# Side-chain changes in a minibinder against a sigma-70 factor

The surface covered by this binder was largely helical, with leucine and aromatic side chains bordered by charged ones. It belonged to an RNA polymerase sigma-70 factor from Chitinophagaceae. All structures and binding effects described here were computed, and none was measured.

Target sequence: MNAYLSLSDNELVDLLKRDDKVAFTEIYNRYSEKMVTIAYVKLQSGNDAKEVVQELFIDIWNRRRNLNIRHSFYTYINGALKYKIYTFLGQQRKEQTRIQHLSTDKVSHNTEEWLSYETLRNDLEKAILELPEKCRLVFRLSREKGLSHHEIAQHLHISKKTVENHITKALNHLHGALKTIFFLLF

Starting binder, 66 residues: MSEEEKREKLKGELIPLFVEMLIRGVGTKDMDKVIRAIYELAKKARKANAEELEEIVDELEEELKQ

The two are predicted to dock like this:
Amino acid sequence: MNAYLSLSDNELVDLLKRDDKVAFTEIYNRYSEKMVTIAYVKLQSGNDAKEVVQELFIDIWNRRRNLNIRHSFYTYINGALKYKIYTFLGQQRKEQTRIQHLSTDKVSHNTEEWLSYETLRNDLEKAILELPEKCRLVFRLSREKGLSHHEIAQHLHISKKTVENHITKALNHLHGALKTIFFLLF
Amino acid sequence: MSEEEKREKLKGELIPLFVEMLIRGVGTKDMDKVIRAIYELAKKARKANAEELEEIVDELEEELKQ
């Protein structure tokens, strides 16, 4: 077993600052999948999410001796990921504007403008669109049309238990997506 | 516990409360109103001290009881 598995994040960071590649690998193993999941929620592209997270860890290694960890490493890495995602989105918008010549765009000059009513609403709509088609239909019948689970079951010719399973799946997905969105904003 | 540690813990308590508030509104006619209310509270929470964060937590918990 890798003895590094028992070390705290703080201990791993101290080792990382001393060029310990095994400590870096352990940090990567602890965080990489979660960071990709968080990035995917915002970027809606697995390849872009992986690219951003890869750049994040390259930066952590390159800057390891100068890491300014004021709180937990968990707080640090999530802030760093937020910055990378924001920078990636800004570069993507600039390339689209340059390619498309002139367009009306909403250029953000700071992080607080990125957190807007419109961005939060769009993120919620994207989360709904990520639901499997049947789950999304059941969810919309419940919320937009106000149908009871029994009424939805009759309407779609499926069991009430199946309706409840679709609702549970939809709510679990929305909980996860919303938790990630707010985690990125704090 | 330091002020900063206290603030971070309270922000962690806010996340599930914001999520539950939004879940109540998602897909309904009130969705936009709920999104705007949560957006304003999130902006306030990012700049809030620990006492102000406790007030926001208390406000959200009371609202969720209704």

Binder helix 1 initially lay against target Leu178, Phe182 and Phe186, while helix 2 reached target Tyr117, Arg121 and Leu124. Each variant was made from, and compared with, the best design so far, called the parent sequence.

## A42I

Our model estimated that A42I boosted binding. In binder helix 2, Ala42 had only grazed target Leu115 and Phe186, whereas isoleucine rested against Phe182 and Phe186. The larger hydrophobic side chain probably filled space beside these rings. The change was carried forward.

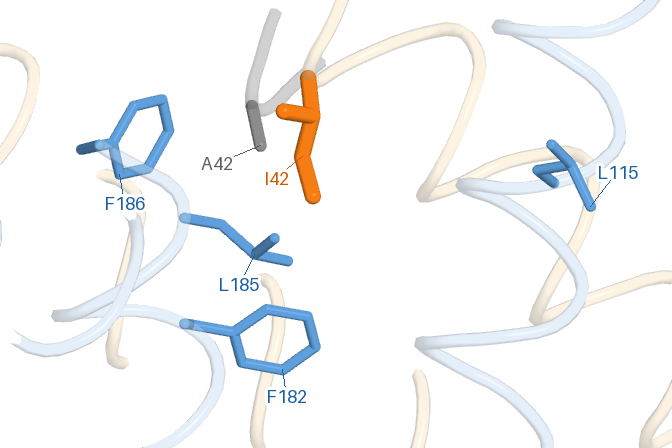
A42I, with the old side chain gray, the new one orange, and target Leu115, Phe182, Leu185 and Phe186 blue. In every panel, a dashed line is a polar contact in that particular model; the description keeps to bonds found in a majority of the models.

## D32F

The D32F variant was predicted to bind less tightly than the parent sequence. Asp32, in binder helix 2, had formed a salt bridge with target Arg121. Phenylalanine still touched that arginine, but apparently could not make up for the lost charge pairing. Aspartate stayed.

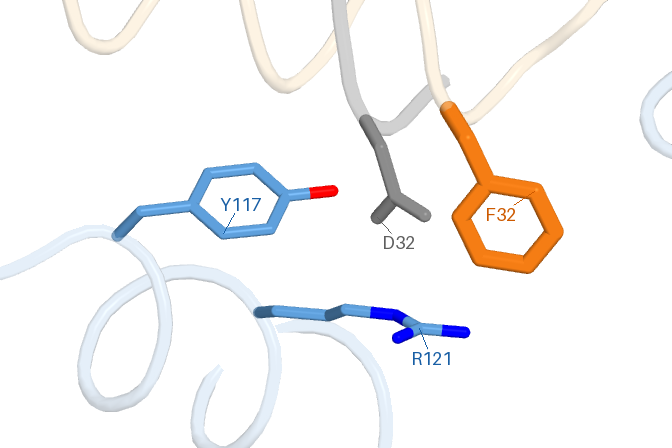
D32F beside target Tyr117 and Arg121.

## K9E

Once K9E was in the sequence, computed affinity was higher. Lys9 in binder helix 1 had no stable partner, but glutamate lay against target Gly79 and Tyr83. Binder Met1 also gained contact with target Tyr83, and binder Glu5 with Tyr83 and Tyr86, so the benefit may have come from seating the whole N-terminal end. K9E joined the parent sequence.

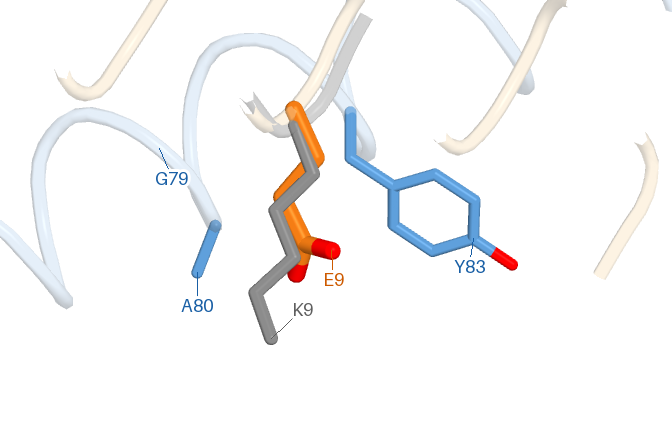
K9E near target Gly79, Ala80 and Tyr83, with the old binder overlaid on the new pose.

## M1A

Our model estimated that M1A greatly diminished binding. The binder's first residue had leaned on target Tyr83, and alanine was presumably too short to do so. Binder Glu5 also lost target Tyr83 and Tyr86, and binder Glu8 lost its salt bridge to target Lys82. Methionine was retained.

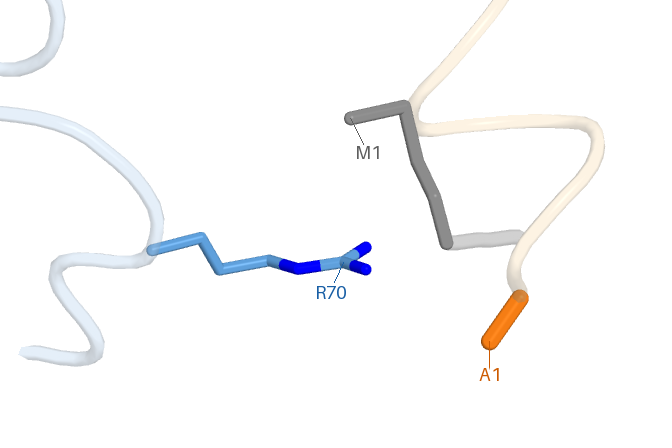
M1A and target Arg70, with the old binder overlaid on the new pose.

## D58A

The D58A variant was predicted to bind far less tightly than the parent sequence and was dropped. Asp58 in binder helix 3 had made a salt bridge with target Arg70 and a hydrogen bond with His71. Alanine could make neither. The distant N-terminal contacts with target Tyr83 and Tyr86 also disappeared, suggesting that this polar anchor helped position the binder.

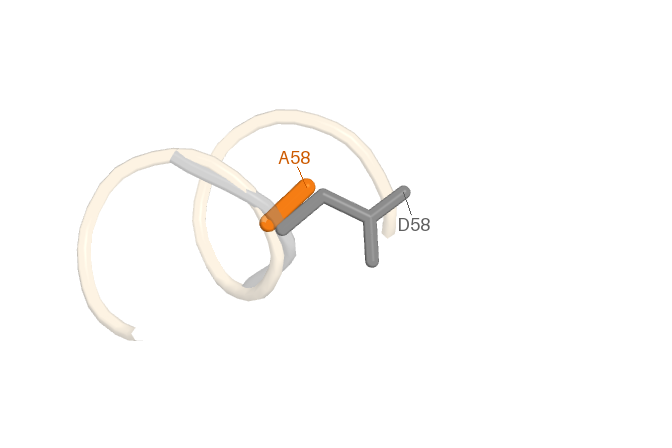
D58A, with the old binder overlaid on the new pose and no target residue close enough to draw.

## E61R

With E61R in place, expected affinity was lower. Glu61, also in binder helix 3, had touched target His71 and hydrogen-bonded to Thr75. Arginine, longer and oppositely charged, found no lasting partner, perhaps because it could not accept that bond. The N-terminal tyrosine contacts were lost again, and glutamate stayed.

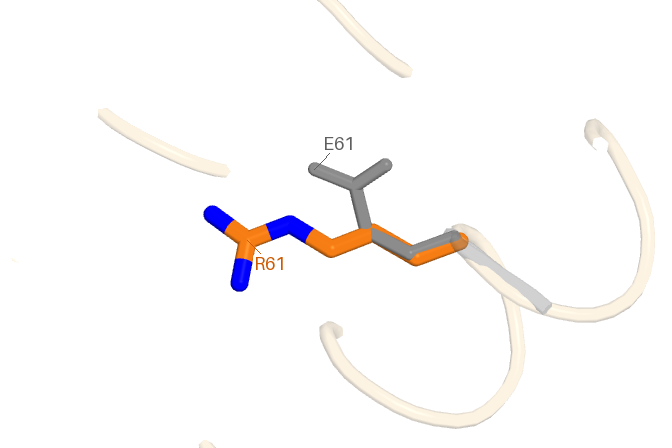
E61R, with the old binder overlaid on the new pose and no target residue within drawing range.

## F18H

By our model's estimate, F18H diminished binding. Both rings, projecting from binder helix 1, met target Phe182 and Phe186, but the smaller, more polar histidine probably suited this greasy patch less well. Binder Leu14 and Ala45 also lost touch with target Phe186. The change was discarded.

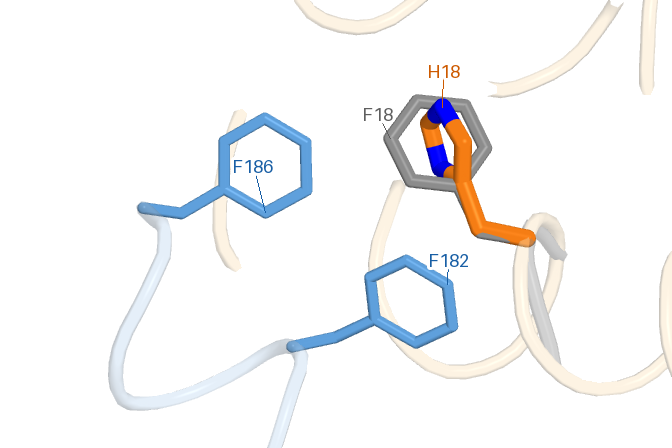
F18H beside target Phe182 and Phe186.

## E9K+D32L

The E9K+D32L variant bound far less tightly than the parent sequence in the prediction, and its pose shifted. Restoring binder Lys9 gave up target Gly79 and Tyr83, while Leu32 traded the salt bridge with target Arg121 for contact with Tyr117. Undoing K9E probably explained some of the loss, but the leucine was never tested alone. Neither change was kept.

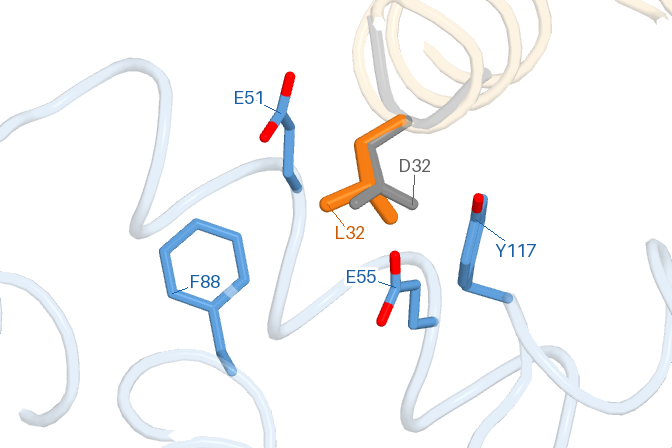
D32L with target Glu51, Glu55, Phe88 and Tyr117, the old binder overlaid on the new pose.

## R36L

Once R36L was introduced, modelled affinity was lower. Arginine and leucine at this binder helix 2 position both lay against target Tyr117, so the contacts did not explain the result. Arginine remained.

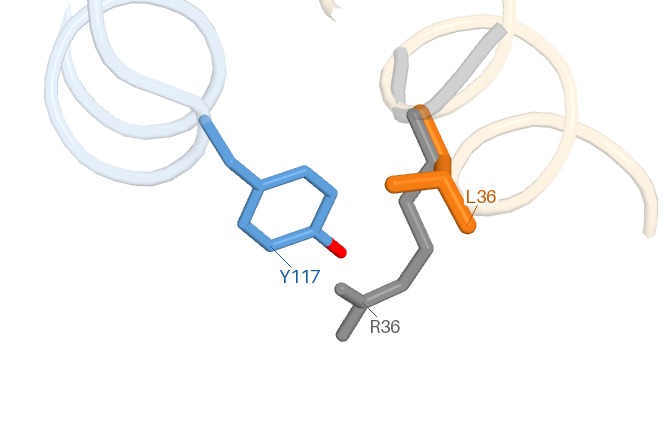
R36L beside target Tyr117.

## T28V

Our model estimated that T28V sharply diminished binding. Thr28, in the loop after binder helix 1, had only brushed target Arg143, and valine held no stable contact. Binder Glu13 lost its salt bridge to target Arg70, and binder Met31 left target Leu124. Local contacts hardly explained so large an effect, though the hydroxyl may have supported the loop's shape. Threonine stayed.

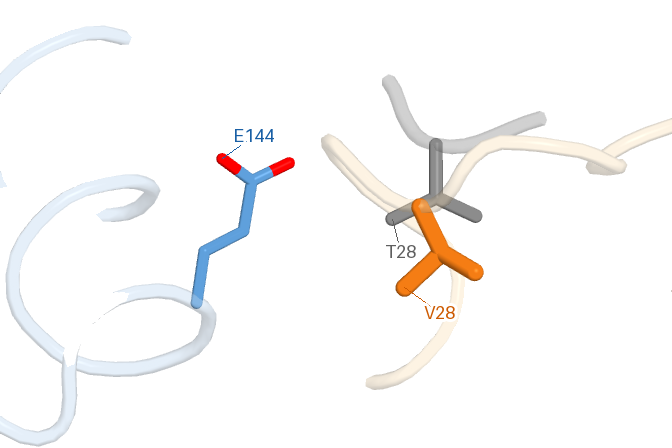
T28V near target Glu144, with the old binder overlaid on the new pose.

## V19S

The V19S variant was predicted to bind much less tightly than the parent sequence. Val19 in binder helix 1 had nestled among target His175, Leu178, Lys179 and Phe182, which the small, polar serine scarcely reached. Lost hydrophobic burial likely outweighed a new hydrogen bond between binder Glu20 and target His175. Valine was retained.

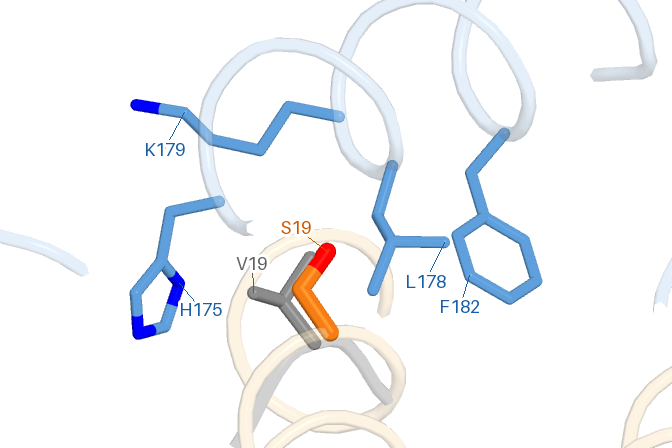
V19S among target His175, Leu178, Lys179 and Phe182.

## I23V+I38V

Once I23V+I38V was in the sequence, predicted affinity was higher. In binder helix 1, Val23 kept the backbone hydrogen bond to target Arg143 and the contacts with Leu174 and His175, but released Leu178. In binder helix 2, Ile38 had pressed against target Phe182, whereas valine only skimmed it and Leu120.

New hydrogen bonds linked binder Lys11 to the backbone of target Phe186, and binder Glu20 to target His175. Smaller side chains may have let the helices settle better, although neither change could be credited alone. Both were carried forward.

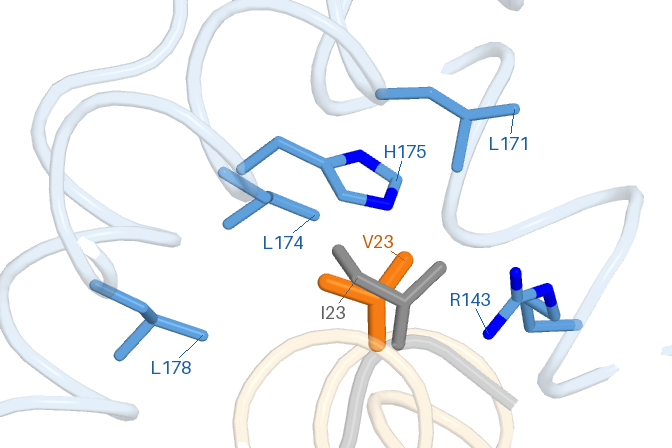
I23V among target Arg143, Leu171, Leu174, His175 and Leu178.

## K11L+V23Q

Our model estimated that K11L+V23Q, both in binder helix 1, greatly diminished binding. Leu11 still touched target Phe186 but lost the hydrogen bond to it, along with the contact with Lys82. Binder Gln23 kept the bond to target Arg143 and gained one to the Leu171 backbone, but left Leu174. Relief of the lysine pair's repulsion apparently could not offset these losses and those at the N-terminus. Either change could have been responsible, and both were dropped.

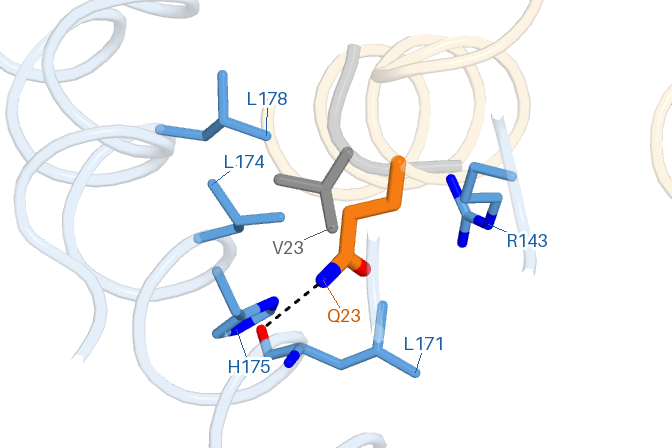
V23Q among target Arg143, Leu171, Leu174, His175 and Leu178.

## A45F

The A45F variant was expected to bind far less tightly than the parent sequence. Ala45 in binder helix 2 had sat against target Phe186, but phenylalanine made no lasting contact, and binder Leu14 lost that ring too. There was probably too little room for the added bulk. Alanine stayed.

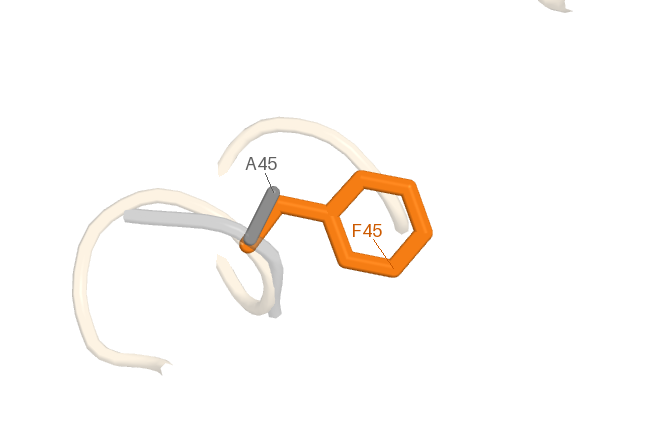
A45F, with the old binder overlaid on the new pose and no target residue near enough to show.

## I35V

With I35V in the sequence, computed affinity was essentially unchanged. In binder helix 2, valine kept isoleucine's contacts with target Tyr117, Leu120 and Arg121, but lost Leu124. New contacts from binder Met31 to target Arg121 and binder Val38 to target Leu120 may have compensated. The parent sequence stood.

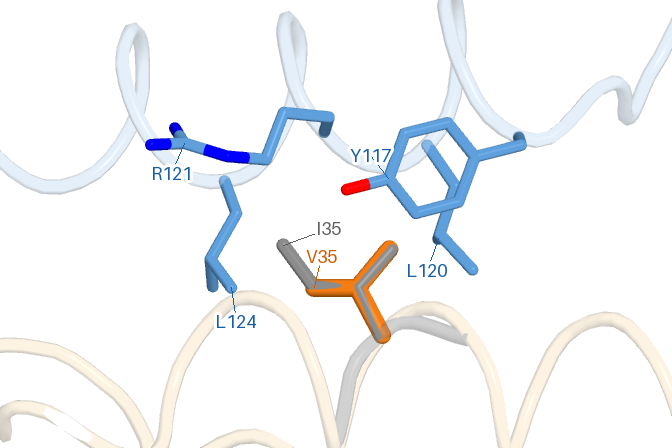
I35V beside target Tyr117, Leu120, Arg121 and Leu124.

## The final design and what the target wanted

The best design combined K9E+I23V+I38V+A42I and was predicted to bind far better than the start, with a confidently modelled interface.

Final sequence: MSEEEKREELKGELIPLFVEMLVRGVGTKDMDKVIRAVYELIKKARKANAEELEEIVDELEEELKQ

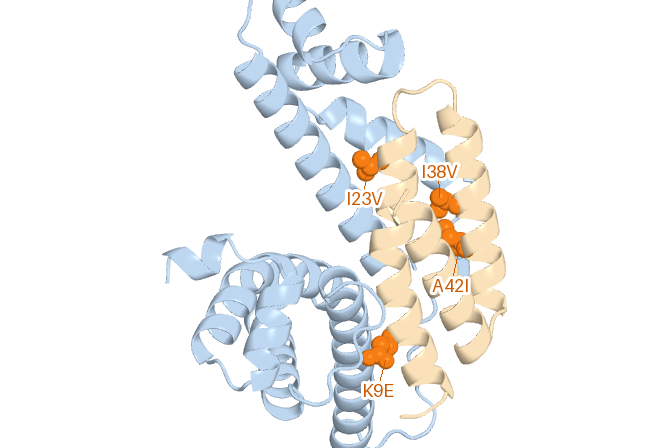
The final complex, with the target pale blue, the binder pale orange, and side chains differing from the start as orange spheres.

The predictions favored a closely fitted hydrophobic center, with binder Phe18, Val19 and Ile42 around target Phe182, and a small Ala45 beside target Phe186. Valines at binder positions 23 and 38 were favored as a pair, while position 35 accepted isoleucine or valine.

Around that center, they favored acidic binder side chains: Asp32 facing target Arg121, Asp58 and Glu61 facing target Arg70, His71 and Thr75, and Glu9 joining the long, nonpolar Met1 at target Tyr83. Binder Thr28 and Arg36 were also preferred, for less evident reasons. The predictions argued against removing the acidic anchors, putting polar side chains at positions 18 or 19, and crowding position 45.